Substitutions in an antibody Fv against meromycolate extension acyl carrier protein

The target is the meromycolate extension acyl carrier protein of Mycobacterium tuberculosis.

Target (residues unprefixed): MPVTQEEIIAGIAEIIEEVTGIEPSEITPEKSFVDDLDIDSLSMVEIAVQTEDKYGVKIPDEDLAGLRTVGDVVAYIQKLEEENPEAAQALRAKIESENPDAVANVQARLEAESK

Starting binder (heavy chain H: and light chain L:, each numbered sequentially): VH: EVQLVESGGGLVQPGGSLRLSCAASGFTGRYNLFNWVRQAPGKGLEWVGEILIIGEGDTTHYAESVKGRFTISRDDSKNSLYLQMNSLKTEDTAVYYCAREPFPGYDGDDDEPGFAPWGQGTTVTVSS VL: DIVMTQTPLSLSVTPGQPASISCKSSQSLLMGSGRIYLNWVLQKPGQSPQRLIYEASNRFSGVPDRFSGSGSGTDFTLKISRVEAEDVGVYYCMQLRSPKTFGQGTKLEIK

All structures and binding outcomes are computed predictions, not measurements.

Variant 1. H:glutamate 56 to aspartate accompanies H:proline 102 to phenylalanine. The glutamate lies against target Asp61 and Glu62; the proline has no stable contact. Relative to the starting design, the pair is predicted to disfavor complex formation. H:Asp56 only grazes the target, H:Phe102 gains no lasting contact, and packing on Val34 is lost, which may contribute.

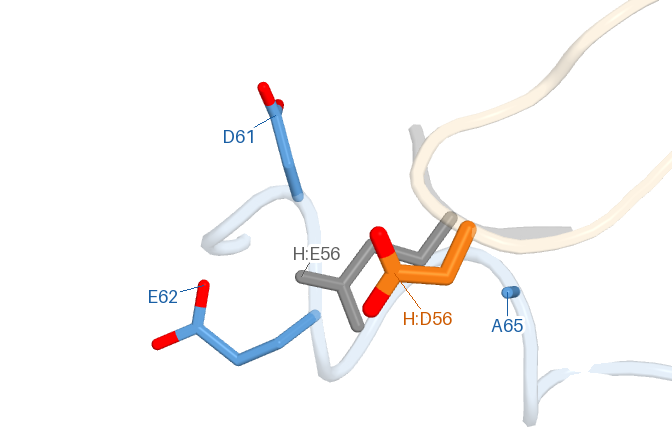
H:glutamate 56 (gray) to aspartate (orange), with target Asp61, Glu62 and Ala65 (blue). Dashes in these pictures mark polar contacts in a single prediction; the text goes by what most predictions agree on, which may be fewer bonds.

Variant 2. H:phenylalanine 103 to isoleucine alters a residue resting on Leu42 and Val45. The substitution is expected to make a stronger binder and is carried forward. H:Ile103 keeps both contacts, so its compact, branched shape may fit this hydrophobic patch better.

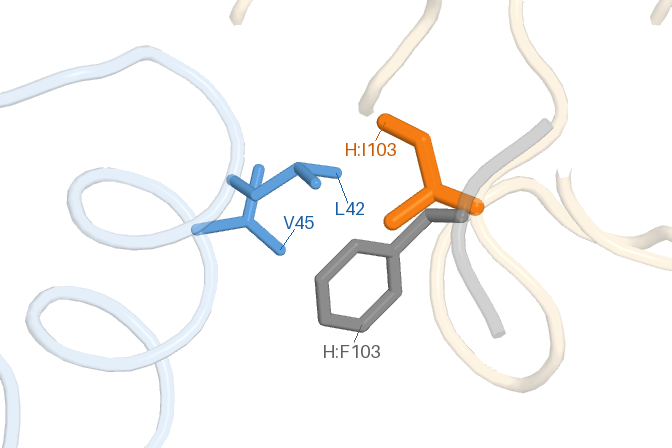
H:phenylalanine 103 to isoleucine, superposed, with Leu42 and Val45.

Variant 3. H:leucine 52 to serine accompanies H:glycine 105 to asparagine. The leucine covers Ser41 and Val45; the glycine has no consistent partner. Carrying both, the binder is predicted to bind far worse than the running best. The pose shifts and both new residues merely brush the target, suggesting that lost hydrophobic packing is costly.

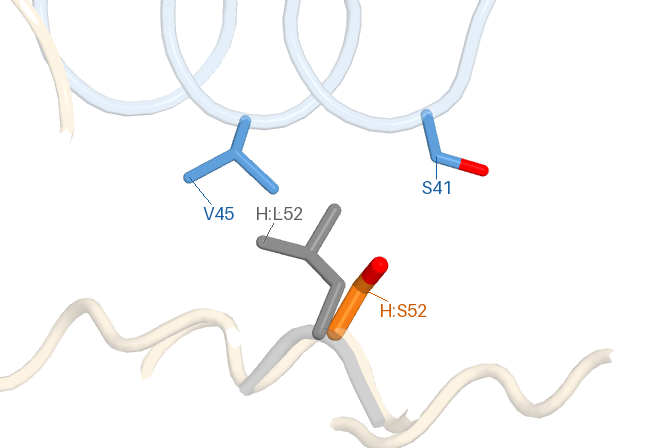
H:leucine 52 to serine, superposed, with Ser41 and Val45.

Variant 4. H:glycine 57 to serine joins H:isoleucine 103 to phenylalanine. The glycine grazes Ala65; the isoleucine contacts Leu42 and Val45. Swapped into the running best, these substitutions impair predicted binding. H:Ser57 settles against Ala65, but undoing variant 2 probably outweighs any benefit.

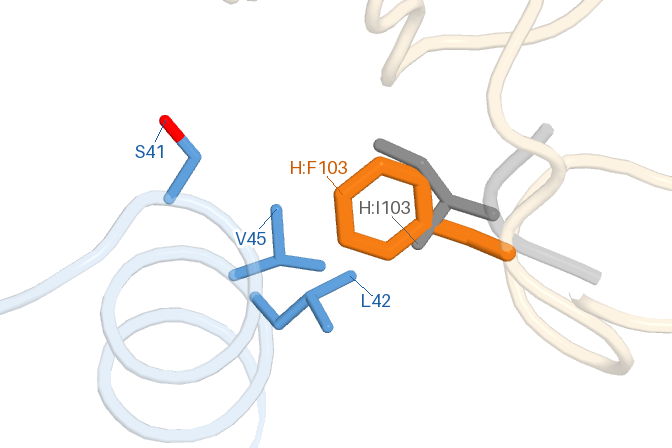
H:isoleucine 103 to phenylalanine, with Ser41, Leu42 and Val45.

Variant 5. H:glycine 57 to tyrosine and H:glycine 105 to histidine replace residues with little target contact. The result is a predicted hit comparable to the running best, which stays. H:Tyr57 hydrogen-bonds to Glu62, perhaps offsetting a lost backbone bond between H:Glu56 and Asp61; H:His105 remains unengaged.

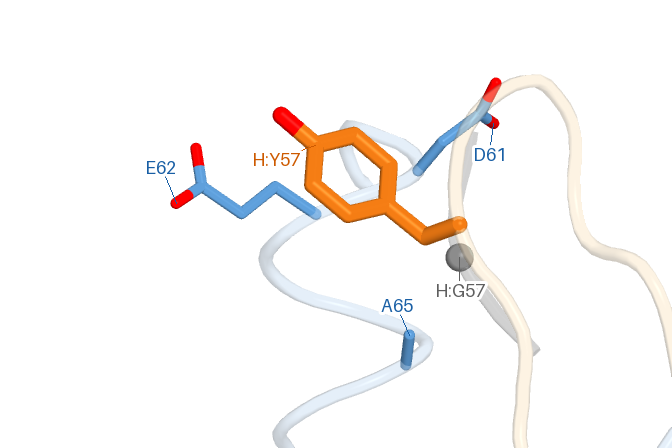
H:glycine 57 to tyrosine, superposed, with Asp61, Glu62 and Ala65.

Variant 6. H:glutamate 56 to serine accompanies L:arginine 35 to histidine. The glutamate contacts Asp61 and Glu62; the arginine forms a salt bridge with Glu46. Relative to the running best, the pair seems to disfavor modelled complex formation. H:Ser56 bonds to the Asp61 backbone, but the shorter, mostly neutral L:His35 scarcely reaches Glu46, making the lost salt bridge a plausible cause.

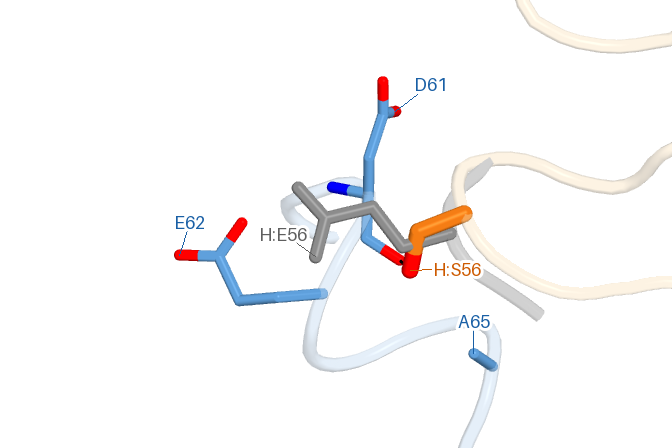
H:glutamate 56 to serine, with Asp61, Glu62 and Ala65.

Variant 7. L:serine 98 to asparagine changes a residue touching Asp40. The substitution is expected to leave an equally good binder and is not kept. L:Asn98 also reaches Asp38, but heavy-chain contacts lost at Leu42 and Asp61 may cancel this gain.

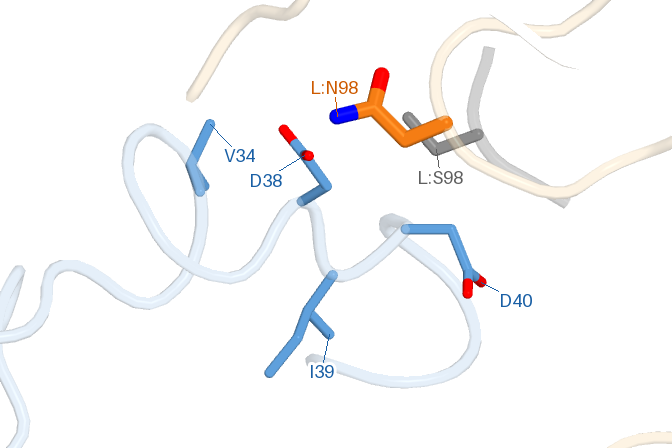
L:serine 98 to asparagine, with Val34, Asp38, Ile39 and Asp40.

Variant 8. L:arginine 35 to tyrosine and L:serine 98 to leucine replace partners of Glu46 and Asp40, respectively. Carrying both, the binder is predicted to bind worse. L:Leu98 still meets Asp40, and L:Tyr35 hydrogen-bonds to Glu46. Losing a positive charge and adding a nonpolar group may both suit these acidic residues poorly.

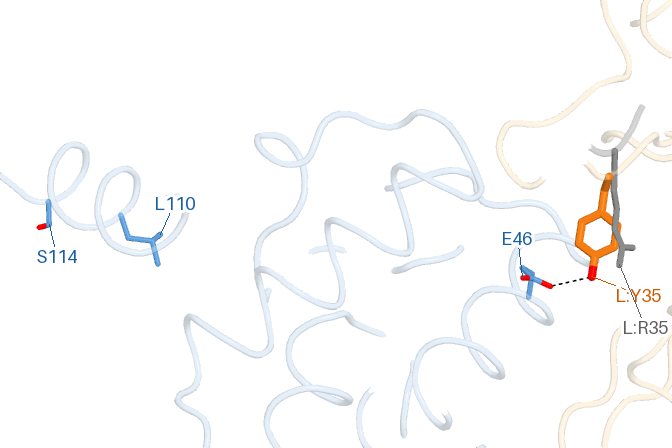
L:arginine 35 to tyrosine, with Glu46, Leu110 and Ser114.

Variant 9. H:glutamate 56 to serine, beside Asp61 and Glu62, joins L:methionine 31 to glutamine. The methionine skims Val19, Thr20, Asp40 and Ser43. Swapped into the running best, the pair leaves predicted binding about the same and is dropped. H:Ser56 hydrogen-bonds to Asp61 and Glu62, and L:Gln31 to Ser43. Serine's apparent tolerance further implicates the arginine substitution in variant 6.

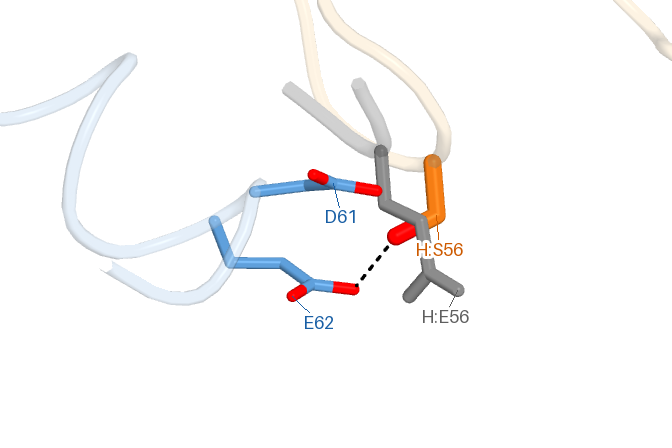
H:glutamate 56 to serine, superposed, with Asp61 and Glu62.

Variant 10. H:isoleucine 54 to histidine accompanies H:glutamate 56 to asparagine. The isoleucine touches Leu64, the glutamate Asp61 and Glu62. This binder is a comparable predicted hit, so the running best stands. H:His54 retains Leu64 and H:Asn56 retains Asp61, suggesting some latitude at both positions.

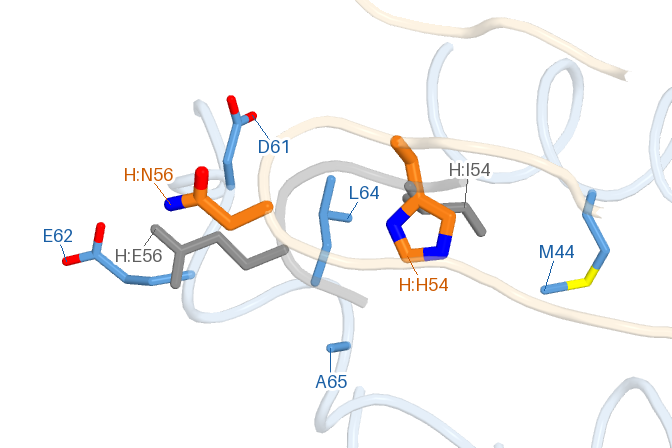
H:isoleucine 54 to histidine and H:glutamate 56 to asparagine, with Asp61, Glu62 and Leu64.

Variant 11. H:glycine 105 to tyrosine joins L:glycine 32 to proline. The first glycine lacks stable contact; the second brushes Glu18 and Val19. Relative to the running best, the pair is predicted to favor complex formation, and both are kept. H:Tyr105 lies against Leu42 and Glu46 and hydrogen-bonds to the Leu42 backbone. L:Pro32 rests on Val19 and Thr20 and may stiffen its loop; either substitution could contribute.

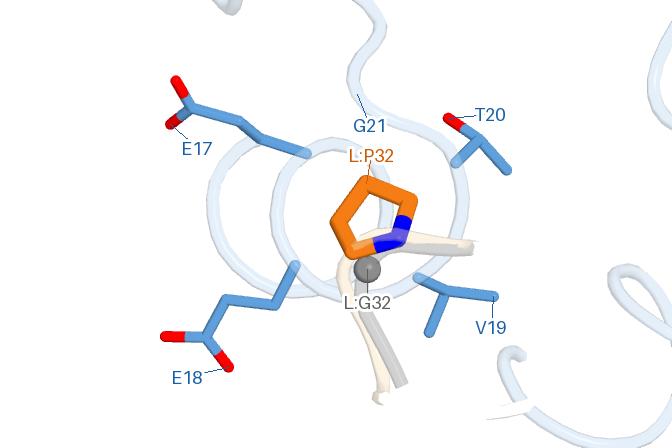
L:glycine 32 to proline, with Glu18, Val19 and Thr20.

Variant 12. H:glutamate 56 to tyrosine replaces a residue that bonds to the Asp61 backbone and sits near the like charge of Glu62. The substitution is expected to make a weaker binder. H:Tyr56 preserves the local contacts without the repulsion, so these do not explain the decline; the accompanying loss of the L:Arg35 salt bridge might.

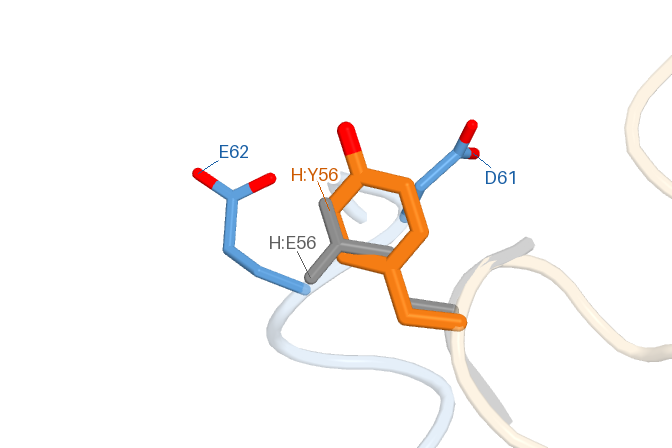
H:glutamate 56 to tyrosine, with Asp61 and Glu62.

Variant 13. H:tyrosine 105 to arginine removes a ring contacting Leu42 and Glu46. Carrying it, the binder is predicted to bind like the running best, which keeps tyrosine. H:Arg105 makes no persistent contact, suggesting that the ring is dispensable and that proline supplies much of the gain in variant 11.

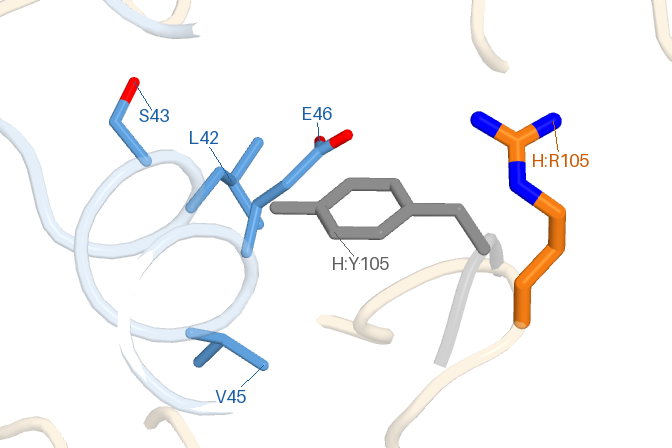
H:tyrosine 105 to arginine, with Leu42, Ser43, Val45 and Glu46.

Variant 14. H:isoleucine 54 to methionine accompanies H:tyrosine 105 to phenylalanine. The isoleucine meets Leu64, the tyrosine Leu42 and Glu46. Swapped into the running best, the pair slightly boosts predicted binding and is retained. H:Met54 lightly touches Met44, Ala48, Asp61 and Leu64, while H:Phe105 lies against Val45 and Glu46. Nonpolar fit may improve, though neither substitution is tested alone.

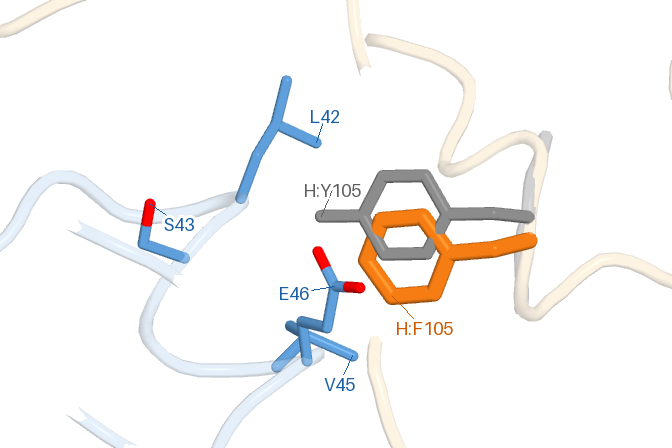
H:tyrosine 105 to phenylalanine, with Leu42, Ser43, Val45 and Glu46.

Variant 15. H:tyrosine 31 to leucine joins L:proline 32 to alanine. The tyrosine covers Val45 and Ala48, the proline Val19 and Thr20. The result is a weaker predicted hit than the running best. H:Leu31 keeps only Val45 and L:Ala32 only Thr20, so the smaller side chains probably bury less hydrophobic surface.

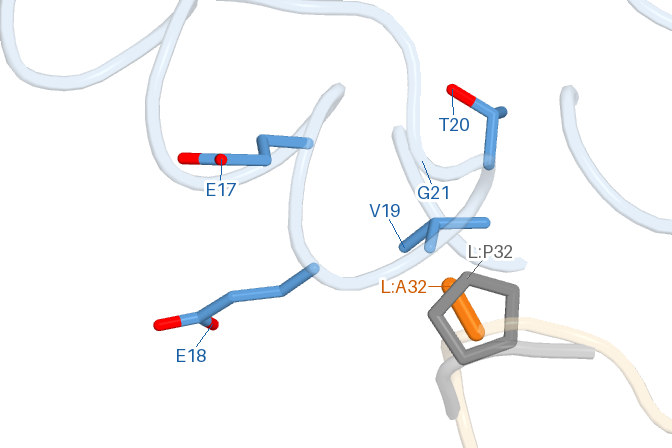
L:proline 32 to alanine, with Glu18, Val19 and Thr20.

Variant 16. H:leucine 33 to glutamine accompanies H:glutamate 56 to histidine. The leucine sits on Ser41 and Leu42, the glutamate on Asp61 and Glu62. Relative to the running best, the pair is predicted to strongly disfavor complex formation. No reliable pose emerges, so a penalty for placing a polar amide against Leu42 remains conjecture.

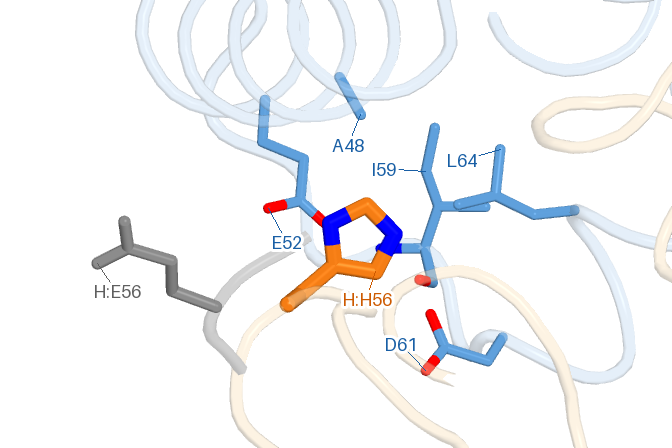
H:glutamate 56 to histidine, superposed, with Glu52, Asp61 and Leu64.

Variant 17. H:glycine 55 to histidine joins H:isoleucine 103 to leucine. The glycine skims Asp61 and Leu64; the isoleucine contacts Leu42 and Val45. Carrying both, the binder is predicted to bind far worse. H:His55 meets Asp61 as H:Glu56 loses it, and H:Leu103 loses Leu42. Loop crowding, poorer hydrophobic fit or both may be responsible.

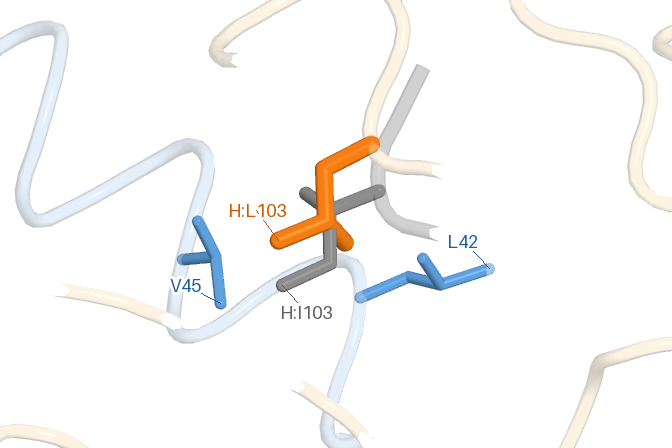
H:isoleucine 103 to leucine, with Leu42 and Val45.

Variant 18. H:methionine 54 to isoleucine and L:methionine 31 to glutamate replace residues with glancing contacts around Leu64 and Asp40, respectively. Swapped into the running best, they greatly impair predicted binding. H:Ile54 rests on Leu64, while L:Glu31 brings negative charge near Asp40. Repulsion is the likelier cause, since earlier running bests accommodate the isoleucine.

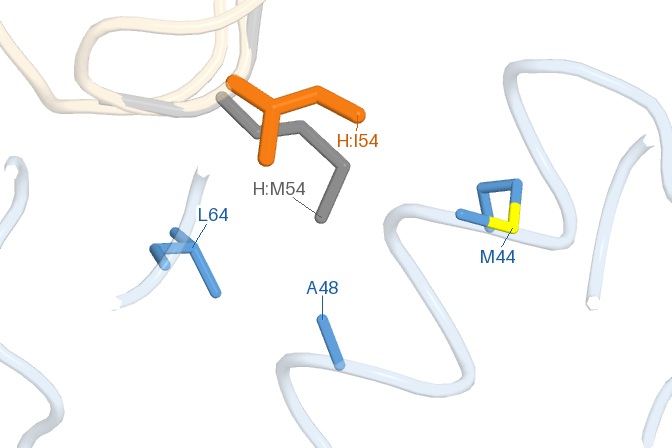
H:methionine 54 to isoleucine, with Met44, Ala48 and Leu64.

Variant 19. H:glutamate 50 to leucine accompanies H:glycine 55 to arginine. The glutamate hydrogen-bonds to Ser41; the glycine grazes Asp61 and Leu64. This binder is a far weaker predicted hit and cannot be placed reliably on the target. Leucine cannot supply that hydrogen bond and arginine may crowd the loop, but their effects are not separated.

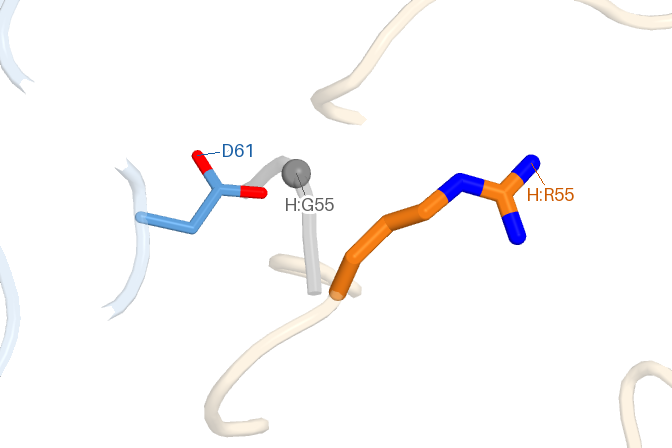
H:glycine 55 to arginine, superposed, with Asp61.

The overall best is variant 14, predicted with a confident interface to bind far better than the start. It differs by H:Met54, H:Ile103, H:Phe105 and L:Pro32.

Final binder: VH: EVQLVESGGGLVQPGGSLRLSCAASGFTGRYNLFNWVRQAPGKGLEWVGEILIMGEGDTTHYAESVKGRFTISRDDSKNSLYLQMNSLKTEDTAVYYCAREPIPFYDGDDDEPGFAPWGQGTTVTVSS VL: DIVMTQTPLSLSVTPGQPASISCKSSQSLLMPSGRIYLNWVLQKPGQSPQRLIYEASNRFSGVPDRFSGSGSGTDFTLKISRVEAEDVGVYYCMQLRSPKTFGQGTKLEIK

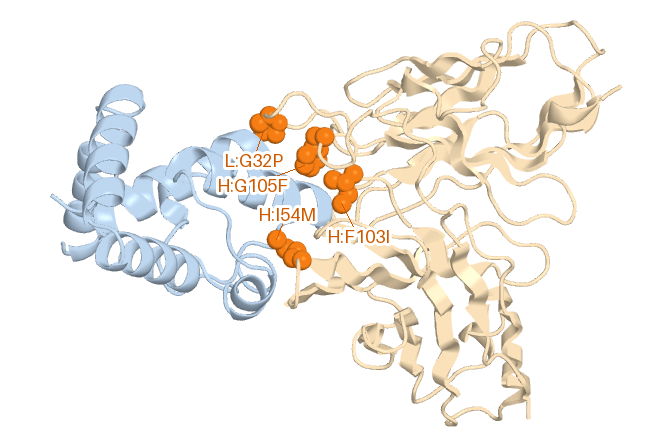
The final complex, with target pale blue, binder pale orange and substituted side chains as orange spheres.

The predictions favor a hydrophobic cover over target Ser41, Leu42, Val45 and Ala48, supplied by H:Tyr31, H:Leu33, H:Leu52, H:Ile103 and L:Leu96. Isoleucine in place of H:Phe103 is the only improvement shown in isolation. Proline at L:32 appears to suit Val19 and Thr20, whereas H:54 and H:105 accept varied side chains.

Around this core, the favored designs meet target acids with arginine: L:Arg35 at Glu46, and the untested H:Arg30 at Glu52 and Asp61. They keep hydrogen bonds from H:Glu50 to Ser41 and from L:Tyr37 to Ser43, along with framework H:His61 against Val34, a contact lost in several variants with weaker predicted binding. Mostly from paired substitutions, the predictions argue against polar residues at H:33 or H:52, bulk at H:55, a nonpolar H:50, negative charge at L:31 and removal of the charge at L:35. Tyrosine at H:56 is disfavored even though it removes an apparent repulsion.